Designing a nanobody against a lipocalin-like protein from Leeuwenhoekiella

A β-strand with backbone groups free to pair poses a double chemical problem. A binder has to line up its own backbone for hydrogen bonding while fitting its side chains to the mixture of greasy and polar groups nearby. Such was the site on this target, a lipocalin-like domain-containing protein from Leeuwenhoekiella, and the binder was a nanobody. All structures and changes in binding described here came from computation, not measurement.

Target sequence: MYRFSFKSVNLLLGVLVLLTSCLEVKEDDRYPYTQDELMGAWETEIPLHQDEWTGITGVDLQANNQATIHLVDMSGAHEYTGSWEASGTQDLKVMEFSYDLKIEYTDPEMTRIHLGNVYVKDDQLVFSSSKLTLHKQE

Starting nanobody: QVQLVESGGGLVQAGGSLRLSCAASRSGSRIIRMGWYRQAPGKQRELVADISRDGNTNYADSVKGRFTIARDNAKNTAYLQMNSLKPEDTAVYYCNAVDDYFDMELLWGQGTQVTVSS

A model of the two together, with the target as the first chain:
Amino acid sequence: MYRFSFKSVNLLLGVLVLLTSCLEVKEDDRYPYTQDELMGAWETEIPLHQDEWTGITGVDLQANNQATIHLVDMSGAHEYTGSWEASGTQDLKVMEFSYDLKIEYTDPEMTRIHLGNVYVKDDQLVFSSSKLTLHKQE
Amino acid sequence: QVQLVESGGGLVQAGGSLRLSCAASRSGSRIIRMGWYRQAPGKQRELVADISRDGNTNYADSVKGRFTIARDNAKNTAYLQMNSLKPEDTAVYYCNAVDDYFDMELLWGQGTQVTVSS
Repeated sequence: MYRFSFKSVNLLLGVLVLLTSCLEVKEDDRYPYTQDELMGAWETEIPLHQDEWTGITGVDLQANNQATIHLVDMSGAHEYTGSWEASGTQDLKVMEFSYDLKIEYTDPEMTRIHLGNVYVKDDQLVFSSSKLTLHKQE
Repeated sequence: QVQLVESGGGLVQAGGSLRLSCAASRSGSRIIRMGWYRQAPGKQRELVADISRDGNTNYADSVKGRFTIARDNAKNTAYLQMNSLKPEDTAVYYCNAVDDYFDMELLWGQGTQVTVSS
């Protein structure tokens, strides 16, 4: 259920012949994402089902690190403005966490910073741990 | 979403004590680290104390020996016992937590005023 980020393991590059195979290079080459790759409006009508009355339904990742976060809870739909960063690390003291996407916003009760590992495929932004899937909007 | 419920601040005379509490309100949350930072007027926010789920603690040098942090993992609640308070401890105290339930989240509470009068 929960996500843990794991670090890549160092592998020796074998030149073996050729092989192939996806070796460590492909994993390392696909990380990190740039801002241009993530910028845009991403939304879904279906909130994360682990808690149907609370969940992010969209993020609008804008220039100048500005973001708008859409979410739904028991009182309805809400929109908060905040900031975002593509790819980086965050020291959580118990571990150093590498993220593809960091989103920060303040709701009336607290400031929240989400650190997600994501991938983008077929106009979908997918959060690897929660499986939240957002679709690119025009 | 997880919410942090903060309590326990107030006004107290120097030499006195206060106890702060911070509870994560969502059942099922996995709070891997909780603690307090404080910010006095005109100063930067600084760590006061924190505690991991495994019980490892850190304290700022200025409070070591006077403040004690503890947590109740079953309630996802941390407590900061502040003894021998000094006017220099006057600040807003912010609960901070790291939750790993869905994605990794850092959470900052709205803060609790602690005022220590001479």

Residues are numbered sequentially along each chain, not by an antibody scheme. In the starting model, the binder's third variable loop, CDR3, and the framework just after it ran alongside a target strand. Binder M104, L106 and W108 paired backbone to backbone with target L115, I113 and T111, respectively. Each round mutated the current lead, the best design up to that point.

Round 1. Under F to L at position 102 and L to K at position 106, predicted binding was far worse, and the variant could not be placed reliably. Binder F102 had rested against target S130, and binder L106 against target Q90, L92 and I113. A charge in that largely greasy spot may have been costly, but the mutations were not separated.

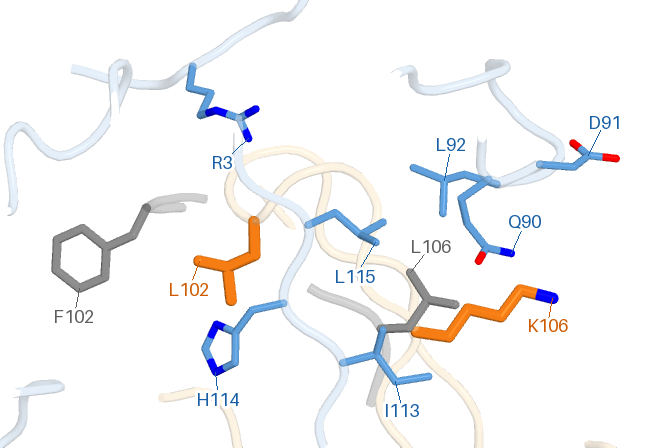
F to L at 102 and L to K at 106, laid onto the earlier pose near target L92 and I113, with old side chains gray, new ones orange and target residues blue. The close-ups each come from a single predicted structure, whose polar contacts are dashed; only those that persist from model to model count as bonds in the text.

Round 2. With F to P at position 102 and L to M at position 106, predicted affinity fell far below the current lead's, with no dependable model of the complex. Proline restricts a loop and lacks a backbone NH, while methionine is hydrophobic but more flexible than leucine. Either could have contributed.

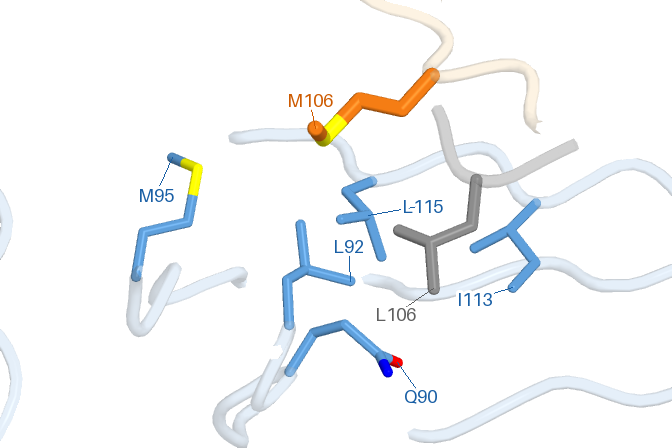
L to M at 106, with target Q90, L92, M95, I113 and L115.

Round 3. The prediction for L to Q at position 106 was a large loss, and the binding mode became uncertain. Glutamine is about leucine's size but ends in a polar amide. Since it came alone, it suggested that the surface around target L92 and I113 needed a nonpolar partner.

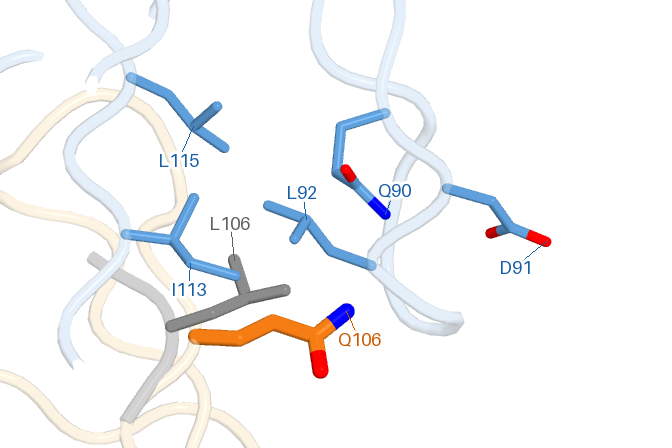
L to Q at 106, laid onto the earlier pose beside target Q90, L92 and I113.

Round 4. The variant with Y to V at position 101, F to I at position 102 and L to N at position 106 was predicted to bind far less tightly. It had no trustworthy pose. Binder Y101 had made no consistent contact, and asparagine at 106 may have repeated glutamine's problem, though it was not isolated.

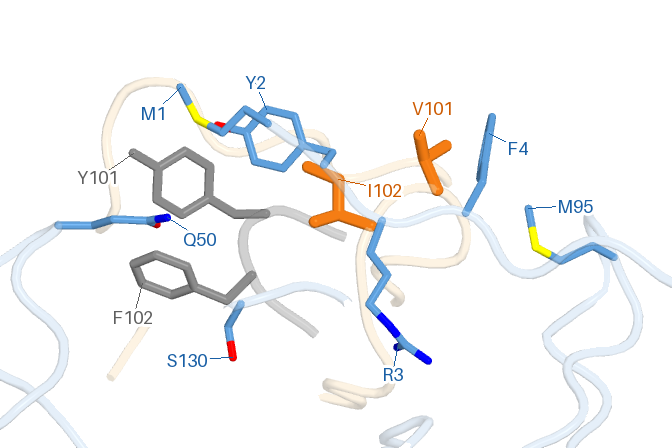
Y to V at 101 and F to I at 102, laid onto the earlier pose with target Y2, R3, F4 and S130.

Round 5. When Y to W at position 101 and D to T at position 103 were applied, predicted binding went down sharply. Binder W101 reached target T54, and binder T103 hydrogen-bonded to target H114 and touched F127, where aspartate had only grazed the surface. Binder I32 lost target V94, but the contacts did not clearly explain so large a drop.

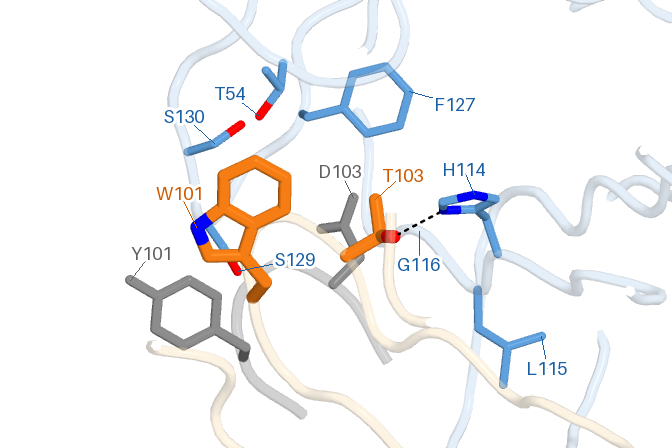
Y to W at 101 and D to T at 103, with target T54, H114 and F127.

Round 6. Next came D to Y at position 50, F to H at position 102 and D to N at position 103, and modelled binding was much weaker. Binder D50, in CDR2, had only brushed target K93. Two negative charges disappeared at once, but without a credible pose the cause stayed open.

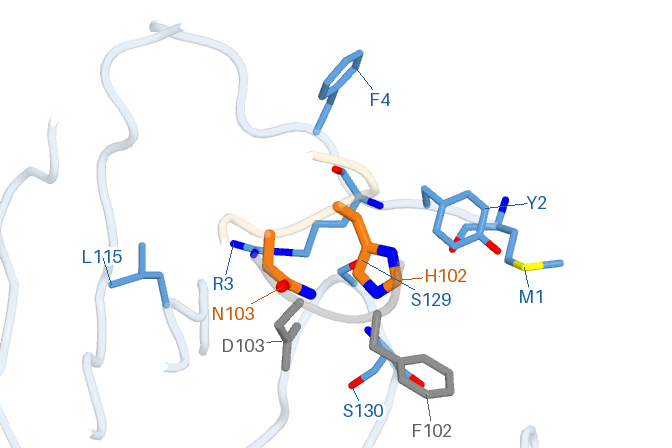
F to H at 102 and D to N at 103, laid onto the earlier pose with target L115, S129 and S130.

Round 7. Under F to P at position 102 alone, predicted binding was far worse, with no settled placement. The backbone of binder F102 had hydrogen-bonded to target S129, and proline plausibly disturbed that bond or the loop's shape. Round 2 therefore said little about methionine at 106.

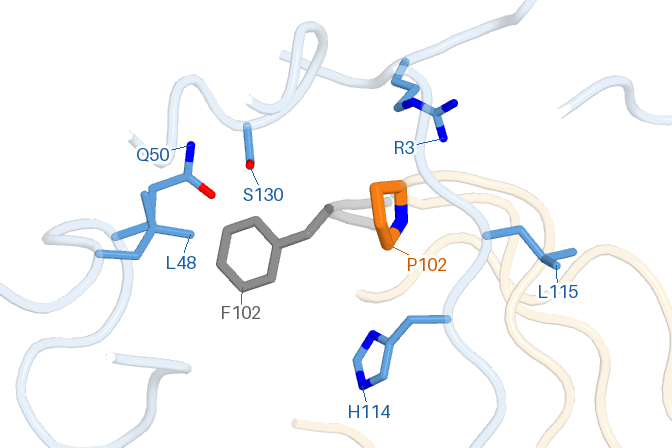
F to P at 102, laid onto the earlier pose with target L48, H114 and S130.

Round 8. With M to I at position 104, predicted affinity improved greatly, and this variant became the current lead. Binder I104 kept the backbone pairing with target L115 and the contacts with F97 and L115, but left L92. The pose shifted: binder R33 formed a salt bridge with target E96, binder V98 met target F97, and binder Y101 hydrogen-bonded to the backbone of target I56. Isoleucine is β-branched and favors strands, so it may have steadied the paired segment.

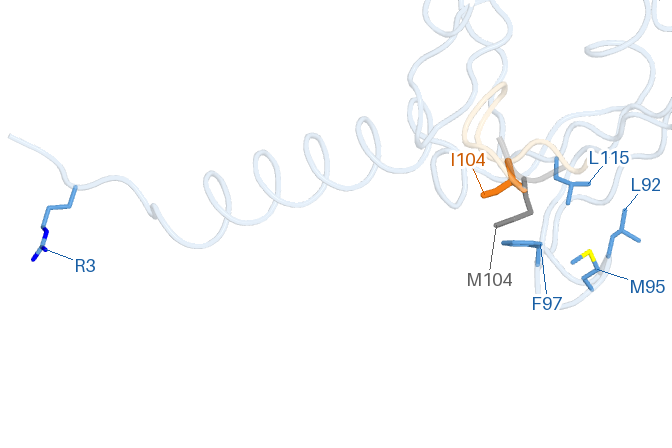
M to I at 104, with target L92, F97 and L115.

Round 9. The prediction for I to V at position 104, L to Y at position 106 and L to V at position 107 was a large loss. Backbone pairing survived and both valines kept their predecessors' partners, but the side chain at 106 no longer lay against target M95 and I113. The pose moved, and binder Y101 lost target I56 and H114. Tyrosine may have been too bulky, or the valines too small.

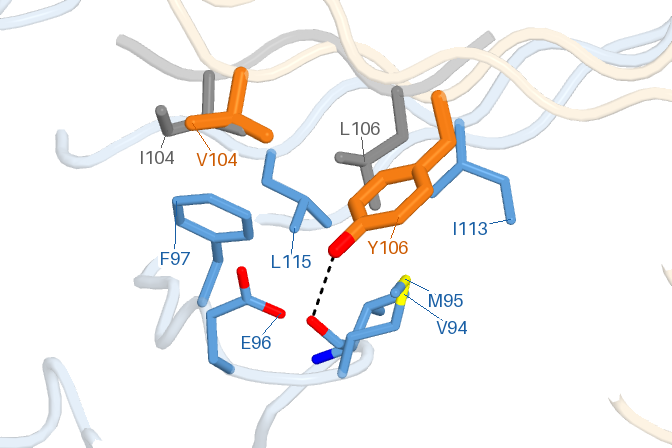
I to V at 104 and L to Y at 106, with target V94, F97, I113 and L115.

Round 10. The variant with D to L at position 103 was predicted to bind far less tightly. In the current lead, binder D103 hydrogen-bonded to the backbones of target N117, S129 and S130 and to the S130 side chain. Leucine kept only a contact with target F127, and the shifted pose lost the salt bridge to target E96. The carboxylate had apparently served as a polar anchor that a hydrocarbon could not replace.

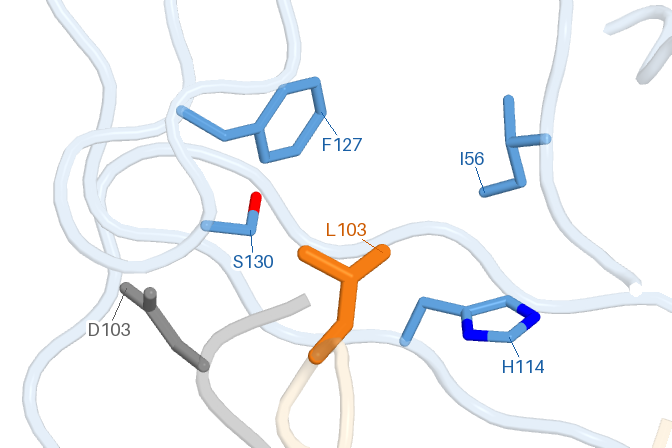
D to L at 103, with the old binder laid onto the new pose beside target H114, F127 and S130.

Round 11. When R to L at position 33 and L to I at position 106 were applied, predicted binding went up, and both were carried forward. In CDR1, binder L33 gave up the salt bridge to target E96 and only grazed M95. Binder I106 kept its backbone pairing and touched a smaller patch, target V94 and M95, while binder I32 gained target F97. Another β-branched residue may have suited the strand, though neither mutation could be credited alone.

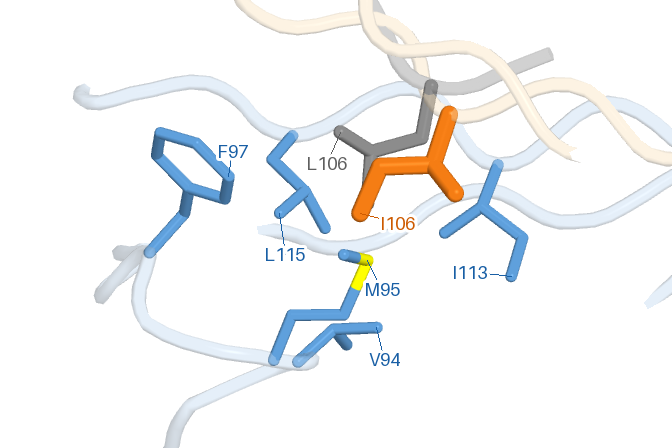
L to I at 106, with target V94, M95, F97 and I113.

Round 12. Next came I to P at position 32, I to R at position 104 and I to L at position 106, and modelled binding was much weaker. The pose shifted, with binder P32 trading target F97 for M95 and binder L106 returning toward target Q90 and L92. Binder R104 still touched target F97 and L115, but brought a charge to hydrophobic neighbors, one possible cost among several.

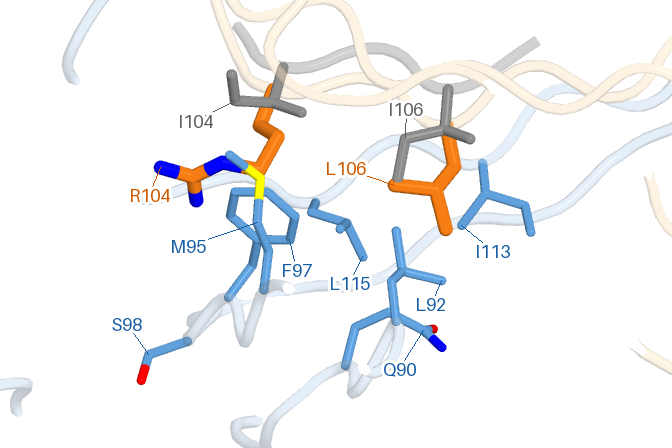
I to R at 104 and I to L at 106, with target L92, F97, I113 and L115.

Round 13. Under D to N at position 103 and I to D at position 106, predicted binding was far worse, and no reliable complex emerged. One mutation neutralized the group that now hydrogen-bonded to target H114 and S130. The other put a charge where isoleucine had met target V94 and M95. Both were plausible liabilities.

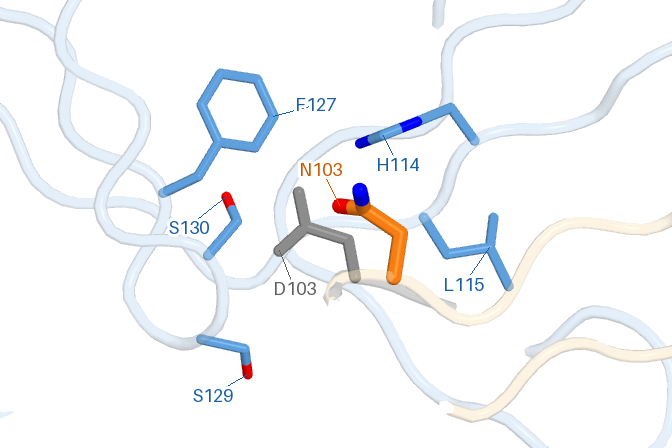
D to N at 103, laid onto the earlier pose with target H114, F127 and S130.

Round 14. With N to D at position 96, predicted affinity diminished greatly. Binder N96, at the base of CDR3, had only skimmed target M95, and aspartate made no lasting contact. The contacts did not explain the loss, although a new charge there might have unsettled the loop.

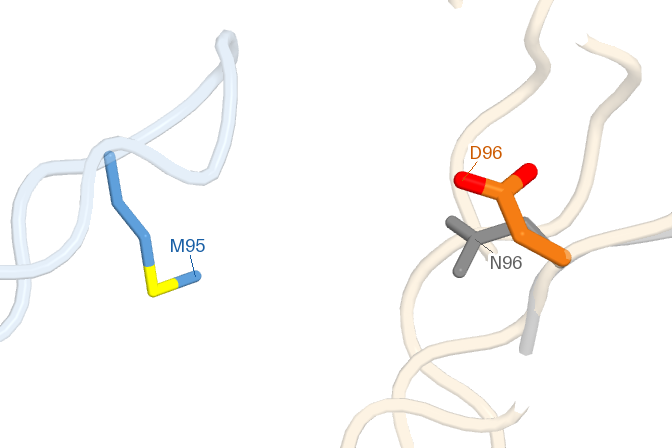
N to D at 96, with target M95.

Round 15. The prediction for D to W at position 103 and I to L at position 106 was a large loss. Binder W103 still hydrogen-bonded to target H114 and touched F127, but lost the bonds to S130. In the shifted pose, binder L106 left target V94 and M95 for I113 and L115. A bond to target H114 seemed insufficient to make up for these changes.

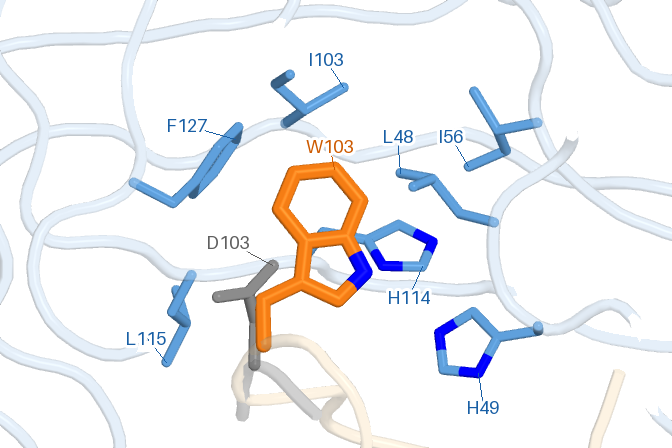
D to W at 103, with target H49, H114 and F127.

Round 16. The variant with L to R at position 33, D to T at position 100 and F to D at position 102 was predicted to bind more tightly, and it became the current lead. Binder R33 restored the salt bridge to target E96. Binder D102 lay against target L48 and H49 and hydrogen-bonded to H49, where phenylalanine had touched S130. Position 100 made no persistent contact before or after. The new polar pairings offered a likely explanation, but the gain belonged to the set.

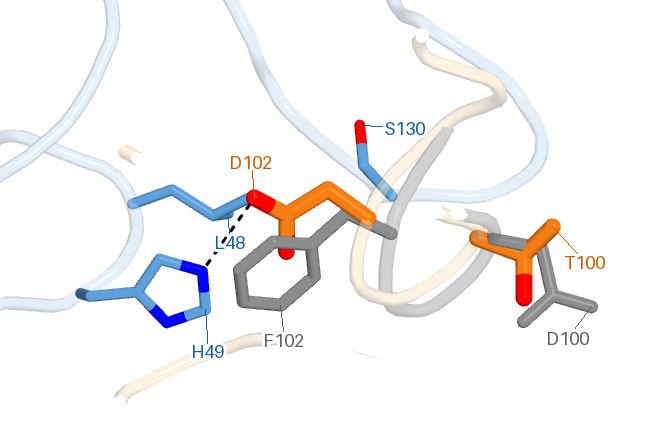
D to T at 100 and F to D at 102, with target L48, H49 and S130.

Round 17. When D to T at position 102, D to S at position 103 and I to D at position 106 were applied, predicted binding went down steeply, leaving no convincing pose. The carboxylates facing target H49, H114 and S130 were gone, and a charge replaced the hydrophobic partner of target V94 and M95. Any of these could have mattered.

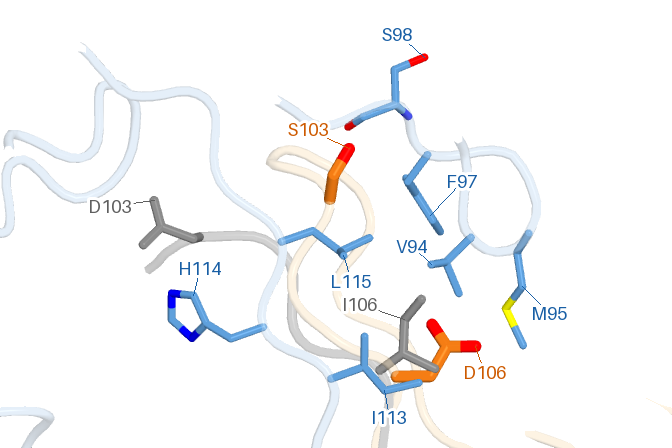
D to S at 103 and I to D at 106, laid onto the earlier pose with target V94, M95 and H114.

Round 18. Next came G to E at position 28 and I to S at position 106, and modelled binding was much weaker, with the placement unresolved. Binder G28, in CDR1, had no regular target contact, though losing glycine can strain a loop. Small, polar serine probably covered target V94 and M95 poorly.

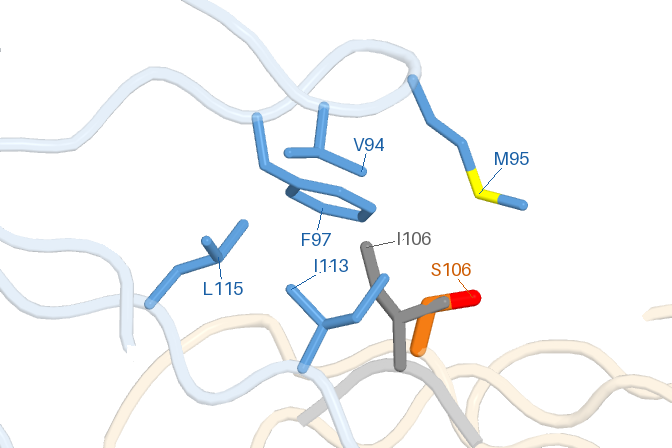
I to S at 106, laid onto the earlier pose with target V94, M95 and I113.

The best design overall was that of round 16, predicted to bind far better than the start, with a confidently modelled interface. It carried D to T at position 100, F to D at 102, M to I at 104 and L to I at 106, while position 33 had returned to arginine.

Final nanobody: QVQLVESGGGLVQAGGSLRLSCAASRSGSRIIRMGWYRQAPGKQRELVADISRDGNTNYADSVKGRFTIARDNAKNTAYLQMNSLKPEDTAVYYCNAVDTYDDIEILWGQGTQVTVSS

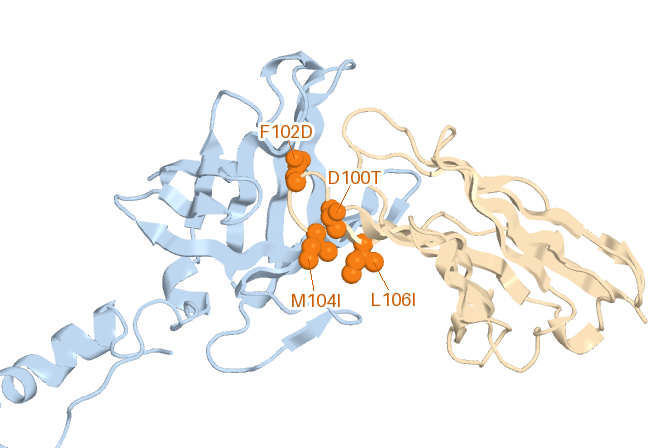
The final complex, with the target pale blue, the binder pale orange and the side chains that differ from the start as orange spheres.

The predictions favored a binder that paired its backbone at 104, 106 and 108 with target L115, I113 and T111. They favored isoleucine at 104, against target F97 and L115, and a compact hydrophobic residue at 106, ultimately isoleucine against target V94 and M95. Beside this greasy stretch they favored aspartate at 103, hydrogen-bonded to target H114 and S130. Binder D102 at target H49 and binder R33 at target E96 also suited the site, though neither was tested alone and one lead did without both.

The clearest things to avoid, each predicted to be costly by itself, were proline at 102, leucine at 103, aspartate at 96 and glutamine at 106. More broadly, every variant that replaced binder D103 or put a polar or charged residue at 106 was predicted to bind far worse, although most of those carried other mutations too.